# Editing a minibinder against an Alienimonas putative restriction endonuclease

The target, a putative restriction endonuclease domain-containing protein from Alienimonas (possibly a single domain of it): MVASTLLIADPRVSVPLLEDRKKSGLDRWDEVWDGKYVFMPLPGNQHQHLVNRIAFQLTRHLDEEGASEAVQPGANVSDRADDWTQNYRCPDVVVYLPENSAEDRGSHWHGGPDLAVEVLSEGDLALEKLPFYASVGVRELWLLDRAPWRLSRYRLSDGALVADGVAEPGGAAVRSVVLPLDWSLTAEEPPAVRLATAE

The starting 80-residue minibinder: MKEEEVLEALREFFSENLEPFLEFLQDDNATLDIGPYTEDGITLEIQYKDGEPETLTTDDPEKAKNALKKRLRDWQKRKQ

A model of the two together, with the target as the first chain:
């Protein structure tokens, strides 16, 4: 089910609206799904805090491991090198490792990250994006739900992203297979996302 | 040209109301899908989280605009 967004098929309607949004930067989270423009509401403060805390922990780990790849919040991911604005998604956090064949095109990546994170709002479109993420080769996707709090790991298997791990507040961690990190939700209220070095 | 008149009505409505309309959709956990113009006109489909989709197909620019305006105005009244 798709909720909490506006989709417009005809660019004669969407393009002028996008031009106005670009002037104020409100288009930062918008996406285009095979030509259909998807206008996203502004994310809330808790959403942005969670994104920042996840990105920080990933960046700290990658720096400690000596990796050359950067963590990016809000990166544009497309299956197209040119004309990418006709088909792109903007996951909340991405990790591109050095062996990834995706191409950094400056304003977007041509090809999917090794790891992506979506912090869900109620009615979020994240599950509708699984086929796209699978098609561009995202190996691991983490979905953080907040109603109720749940952190779910999806892994690429036979061309599809399949859920195969869940962390609940105060519960056991779920290990990433992309990075040697255990992901958990703390028992605090509200929970925090904790990434710990896996041994 | 009914097609262009409908598209212009939509552009006019959203040029003034896009951000409040997105806030309405977020508050009500709803999605609005505006499809392509066809021989039957344009289809506006709103889907609330737990309901059946509500649809309007029209070639009348005022009907399209007023349907959107009514929902926004009703939400604004509830917000008070």
């Amino acid at each position: 089910m798709v909720a909490s967004t506006l989709l417009i098929a005809d660019p004669r309607v969407s393009v002028p609206l996008l031009e106005d949004r670009k002037k104020s930067g409100l288009d930062r989270w918008d996406e285009v799904w095979d030509g259909k423009y998807v206008f996203m509401p502004l994310p809330g403060n808790q959403h942005q805090h969670l994104v920042n805390r996840i990105a920080f922990q990933l960046t700290r780990h990658l720096d400690e491991e000596g990796a050359s790849e950067a963590v990016q919040p809000g990166a544009n991911v497309s299956d197209r090198a040119d004309d990418w604005t006709q088909n792109y998604r903007c996951p909340d956090v991405v990790v591109y490792l050095p062996e990834n064949s995706a191409e950094d095109r400056g304003s977007h990546w041509h090809g999917g990250p090794d790891l992506a994170v979506e912090v869900l709002s109620e009615g979020d479109l994240a599950l509708e994006k699984l086929p796209f993420y699978a098609s561009v080769g995202v190996r691991e996707l983490w979905l953080l739900d907040r109603a109720p709090w749940r952190l779910s790991r999806y892994r690429l298997s036979d061309g599809a992203l399949v859920a195969d791990g869940v962390a609940e507040p105060g519960g056991a961690a779920v290990r990433s297979v992309v990075l040697p990190l255990d992901w958990s939700l703390t028992a605090e209220e509200p929970p925090a996302v904790r990434l710990a070095t896996a041994e | 040209m009914k097609e262009e008149e409908v598209l212009e009505a939509l552009r006019e409505f959203f040029s003034e109301n896009l951000e409040p309309f997105l806030e309405f959709l977020q508050d009500d956990n709803a999605t609005l899908d505006i499809g392509p113009y066809t021989e039957d006109g344009i289809t506006l489909e709103i889907q609330y989280k737990d309901g059946e989709p509500e649809t309007l197909t029209t070639d009348d620019p005022e009907k399209a605009k007023n349907a959107l305006k009514k929902r926004l105005r009703d939400w604004q009244k509830r917000k008070q």

The site centred on the target's N-terminal strand, Thr5 to Ile8, which paired backbone to backbone with the binder's first strand. The binder's first helix covered target Leu6, Val13, Leu17 and Phe39, and formed salt bridges with target Arg12 and Arg21. Every structure and binding effect described here was computed, not measured.

## 1. p.Leu32Phe and p.Pro36Lys

Against the target, the p.Leu32Phe and p.Pro36Lys mutant was predicted to perform better than the starting design. Phe32 preserved the strand's backbone hydrogen bonds to target Thr5 and Leu7 and still rested on target Leu6. In the following loop, Pro36 had only grazed target Ala9, whereas Lys36 lay against target Ala9 and Asp10. Binder Tyr37 also gained a backbone hydrogen bond to target Asp10. A more flexible, positive loop may have suited this acidic spot, though neither edit was tested alone. The mutant became the parent sequence.

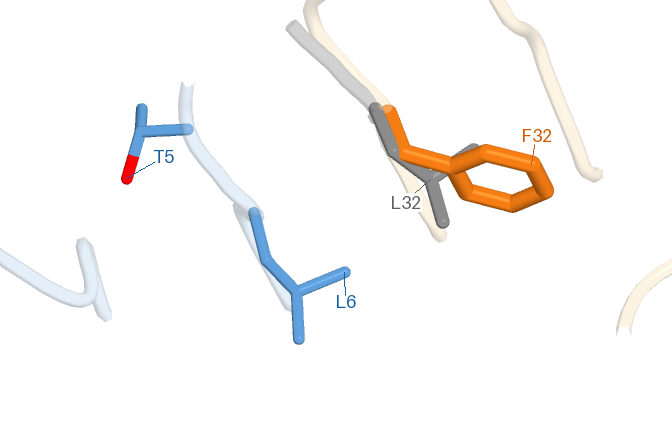
The p.Leu32Phe edit beside target Thr5 and Leu6, with the old side chain gray, the new one orange and target residues blue. These views use one predicted model apiece and draw its polar contacts as dashes; some don't hold up in repeat predictions, and the text doesn't count them.

## 2. p.Phe14Met and p.Tyr48Phe

The p.Phe14Met and p.Tyr48Phe changes hurt predicted binding and were dropped. In the first helix, Phe14 had touched target Leu6 and Leu17; Met14 traded the Leu6 contact for target Pro16. The pose shifted, and binder Leu18 lost target Arg21 and Phe39. Tyr48, in the second strand, had only a faint contact with target Val2 to lose, making position 14 the likelier cause.

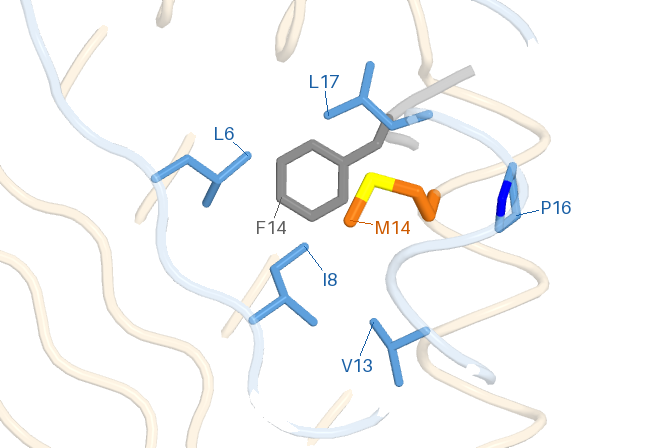
The p.Phe14Met edit among target Leu6, Ile8, Val13, Pro16 and Leu17.

## 3. p.Leu25Tyr and p.Asp33Trp

Predicted binding with p.Leu25Tyr and p.Asp33Trp worsened sharply, and both were discarded. Helical Leu25 had nestled against target Thr5 and Leu6, but Tyr25 made only a backbone hydrogen bond to target Ser4. On the strand, Trp33 leaned on target Leu7 in place of Asp33's salt bridge to target Lys36. Either large ring may have fitted poorly.

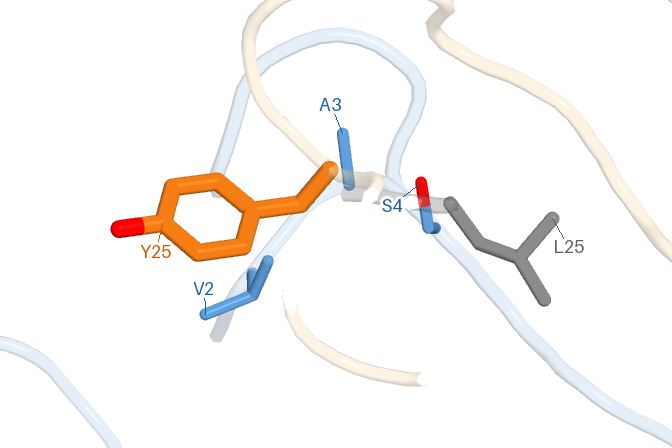
The p.Leu25Tyr edit near target Val2, Ala3 and Ser4, with the old binder overlaid on the new pose.

## 4. p.Leu18Arg and p.Leu22Asn

The p.Leu18Arg and p.Leu22Asn mutant performed on par with the parent sequence in the prediction and was not kept. Helical Leu18 had contacted target Arg21 and Phe39; Arg18 instead formed a salt bridge with target Asp20. Asn22 lost the leucine's contacts with target Leu6 and Phe39. New polar interactions, including a hydrogen bond from binder Gln26 to the backbone of target Leu42, may have offset the lost packing.

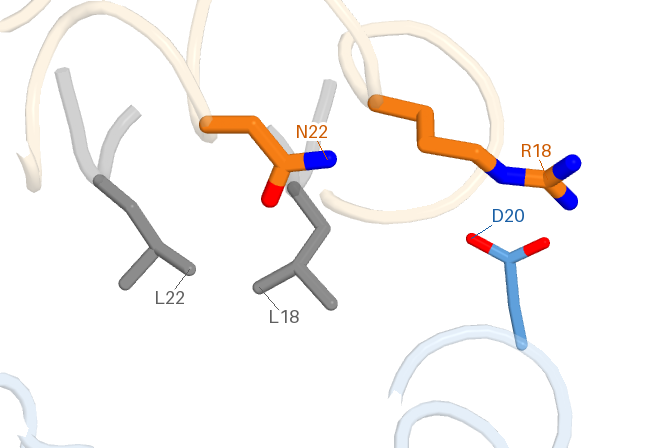
The p.Leu18Arg and p.Leu22Asn edits with target Asp20, the old binder superimposed on the new pose.

## 5. p.Ala30Asn and p.Tyr48Phe

The p.Ala30Asn and p.Tyr48Phe changes were neutral for predicted binding and were set aside. Asn30 retained the alanine's hydrogen bonding to target Thr5, which used only backbone atoms. Phe48 again lost the faint touch on target Val2, apparently harmlessly, strengthening the suspicion of Met14 in mutant 2.

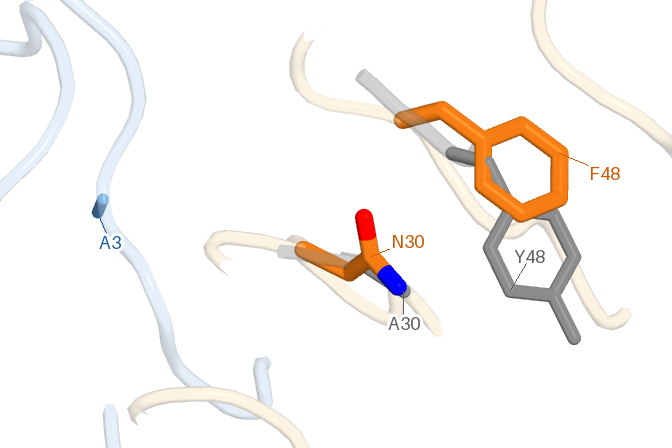
The p.Ala30Asn and p.Tyr48Phe edits, with target Ala3 drawn.

## 6. p.Glu3Gln and p.Asp33Gln

Modelled binding with p.Glu3Gln and p.Asp33Gln held, and the parent sequence stayed. Gln3, at the start of the helix, lost the salt bridge to target Arg12. Gln33 exchanged the bridge to target Lys36 for contact with target Leu7. Neither charge pair seemed essential, perhaps because water competes well for surface charges.

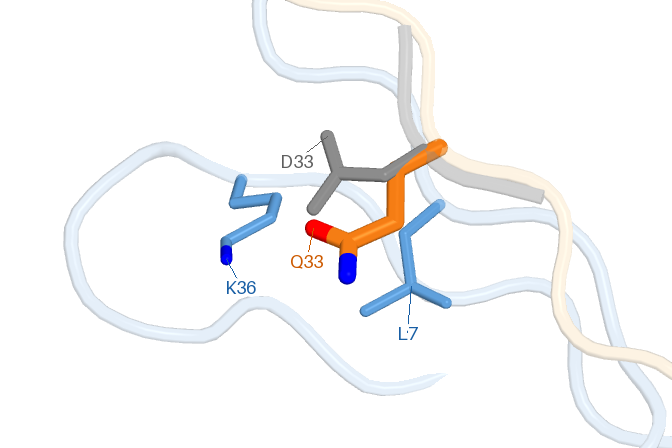
The p.Asp33Gln edit beside target Leu7 and Lys36.

## 7. p.Ala30Met and p.Asp33Ile

Against the target, the p.Ala30Met and p.Asp33Ile mutant was predicted to match the parent sequence, which was retained. Met30 kept the backbone pairing with target Thr5. Ile33, like glutamine before it, gave up target Lys36 and settled against target Leu7, suggesting a roughly even trade.

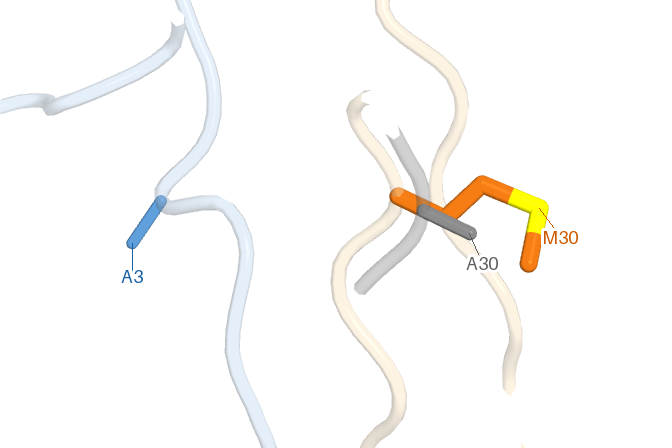
The p.Ala30Met edit near target Ala3.

## 8. p.Asn29Tyr and p.Lys36Ile

The p.Asn29Tyr and p.Lys36Ile changes hurt computed binding and were rejected. In the loop before the first strand, Tyr29 added a hydrogen bond to target Glu122, which Asn29 had simply rested against. Ile36 still touched target Ala9 and Asp10. These contacts did not explain the decline, although removing a positive charge beside the aspartate may have contributed.

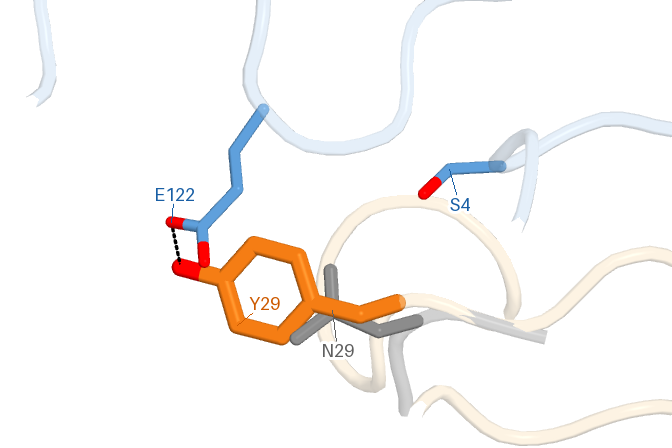
The p.Asn29Tyr edit with target Ser4 and Glu122.

## 9. p.Glu19Asp and p.Tyr48His

Predicted binding with p.Glu19Asp and p.Tyr48His held, and neither edit was adopted. Helical Glu19 had formed a salt bridge with target Arg21 and lain against target Leu26; the shorter aspartate scarcely reached either. His48 had no lasting target contact. This salt bridge also appeared dispensable.

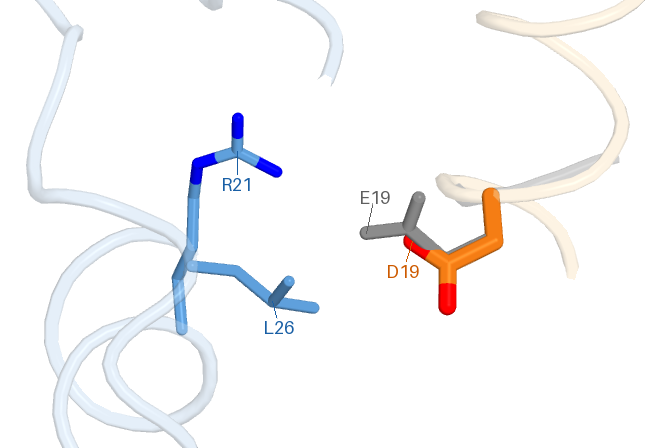
The p.Glu19Asp edit near target Arg21 and Leu26.

## 10. p.Leu18Trp and p.Gly35Lys

The p.Leu18Trp and p.Gly35Lys mutant was predicted to perform far worse than the parent sequence and was discarded. It could not be placed reliably on the target, so its contacts offered no explanation. A rigid tryptophan may have crowded the space by target Arg21 and Phe39, or the loop near target Ala9 and Asp10 may have needed glycine's flexibility.

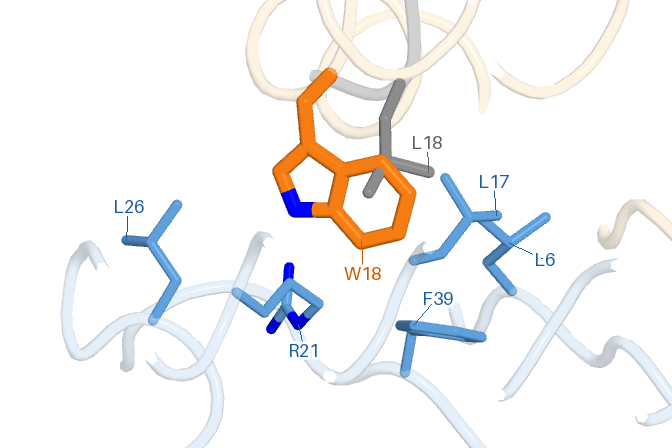
The p.Leu18Trp edit with target Leu6, Leu17, Arg21, Leu26 and Phe39.

## 11. p.Ile34Leu and p.Tyr37Lys

The p.Ile34Leu and p.Tyr37Lys changes badly hurt predicted binding and were dropped. Ile34 had paired with the backbone of target Leu7 and Ala9 while touching target Leu6 and Ile8. Leu34 lost the Ala9 and Leu6 contacts and reached target Val13 instead. Lys37 lost the backbone hydrogen bond to target Asp10, and several helix contacts disappeared. Isoleucine favors strands more than leucine does, so the pairing may have frayed at this end.

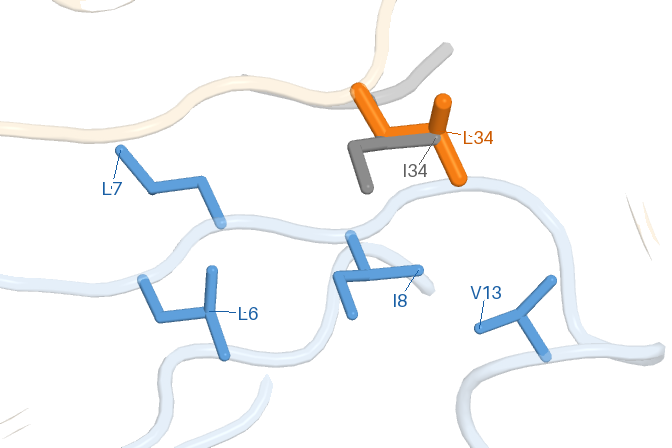
The p.Ile34Leu edit among target Leu6, Leu7, Ile8 and Val13.

## 12. p.Phe32Tyr and p.Tyr37Lys

Modelled binding with p.Phe32Tyr and p.Tyr37Lys worsened greatly, leaving the parent sequence in place. Tyr32 kept the phenylalanine's contacts with target Thr5, Leu6 and Leu7. Lys37 again lost the bond to target Asp10 and now sat near the like-charged target Arg12, while binder Lys36 came away from target Ala9 and Asp10. Shared by two large declines, p.Tyr37Lys was the main suspect, though a poorly accommodated hydroxyl on Tyr32 remained possible.

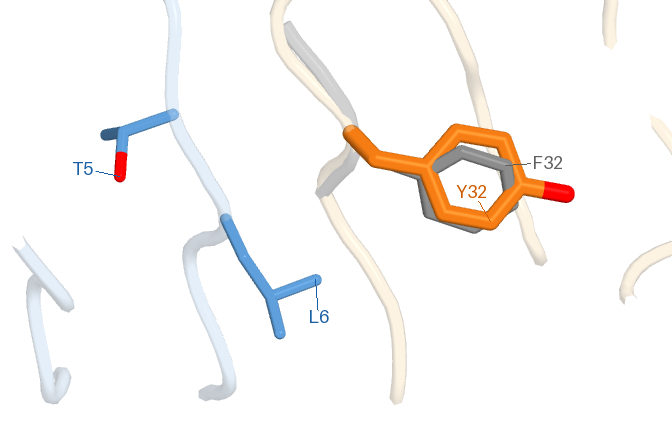
The p.Phe32Tyr edit beside target Thr5 and Leu6.

## 13. p.Phe14Leu and p.Asp33Glu

Against the target, the p.Phe14Leu and p.Asp33Glu mutant was predicted to outperform the parent sequence, and it became the new parent. Leu14, unlike methionine, preserved contact with both target Leu6 and Leu17. The longer Glu33 kept the salt bridge to target Lys36 while also lying against that lysine and target Leu7. It thus combined interactions that earlier residues here had made separately, a plausible source of the gain, although Leu14 could also have contributed.

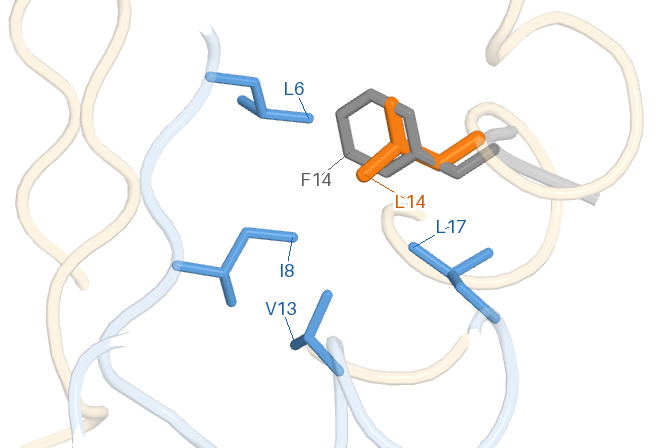
The p.Phe14Leu edit among target Leu6, Ile8, Val13 and Leu17.

## 14. p.Asn29Leu and p.Lys77Arg

The p.Asn29Leu and p.Lys77Arg changes were neutral for computed binding and were not kept. Asn29 now only brushed target Ser4 and Glu122. Leu29 rested against that glutamate, a charged partner that probably offered a hydrophobic side chain little. Position 77, in the second helix, had no stable target contact with either residue.

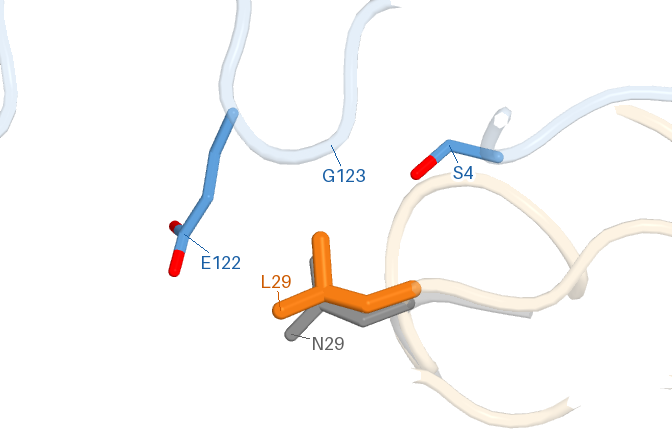
The p.Asn29Leu edit near target Ser4, Glu122 and Gly123.

## 15. p.Asp50Gly and p.Glu54Ile

Predicted binding with p.Asp50Gly and p.Glu54Ile held, and the parent sequence stood. Neither loop position 50 nor position 54 in the third strand engaged the target before or after, which probably explained why removing their charges mattered little.

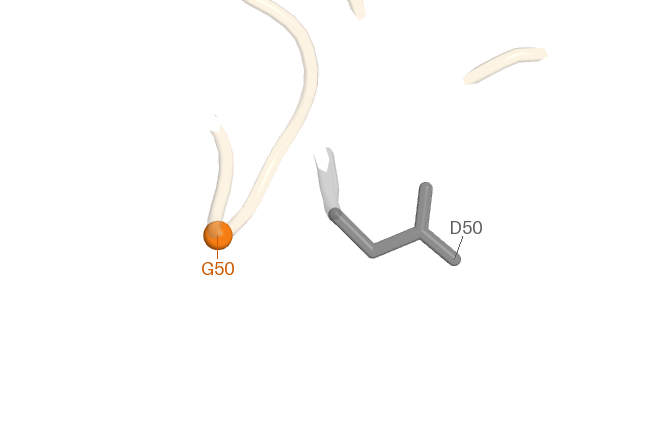
The p.Asp50Gly edit, with no target residue near enough to draw.

## 16. p.Pro20Ala and p.Asn29Leu

The p.Pro20Ala and p.Asn29Leu mutant performed much like the parent sequence in the prediction and was not adopted. Alanine generally suits a helix better than proline, but neither contacted the target from position 20. Leu29 again met target Glu122 without evident benefit.

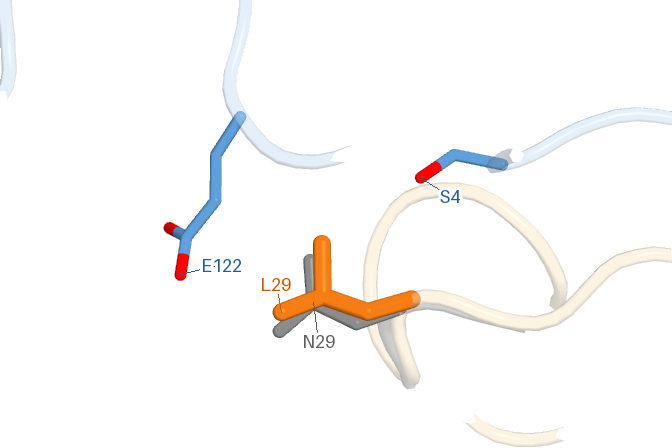
The p.Asn29Leu edit with target Ser4 and Glu122.

## What the target wants from a binder

Mutant 13 was the best design, carrying p.Phe14Leu, p.Leu32Phe, p.Asp33Glu and p.Pro36Lys. It was predicted to bind better than the starting design, with a confidently modelled interface.

Its sequence: MKEEEVLEALREFLSENLEPFLEFLQDDNATFEIGKYTEDGITLEIQYKDGEPETLTTDDPEKAKNALKKRLRDWQKRKQ

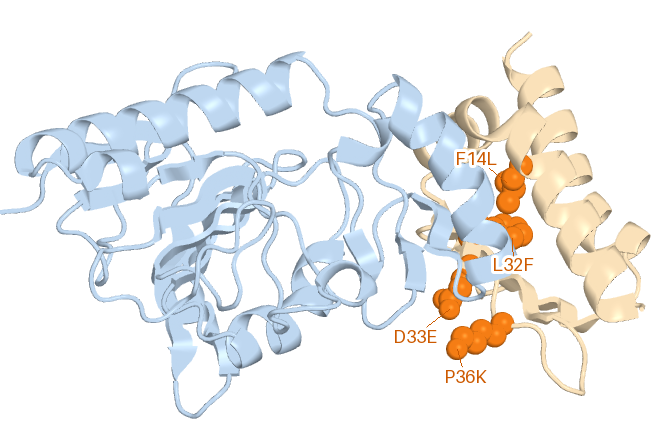
The whole final complex, with the target pale blue, the binder pale orange and side chains that differ from the start as orange spheres.

The predictions favored a binder strand at positions 30 to 34, paired with the backbone of target Thr5, Leu7 and Ala9. Target Leu6 formed the hydrophobic centre, enclosed by binder Leu14, Leu22, Leu25, Phe32 and Ile34, while binder Leu7, Leu10 and Arg11 covered target Val13. The best design used glutamate at 33 to reach both target Leu7 and Lys36, and followed the strand with Gly35, a positive Lys36 and Tyr37 beside target Asp10.

Binder positions 29, 30 and 48 accepted some variety, salt bridges from 3 and 19 were expendable, and 18 and 22 tolerated a joint polar replacement. Edits away from the interface brought no predicted gain.

The predictions argued most consistently against lysine at binder position 37, and next against methionine at 14. They also counselled caution with large rings at 18, 25 and 33, tyrosine at 29 or 32, leucine at 34, lysine at 35 and isoleucine at 36, although each was tested only alongside another edit.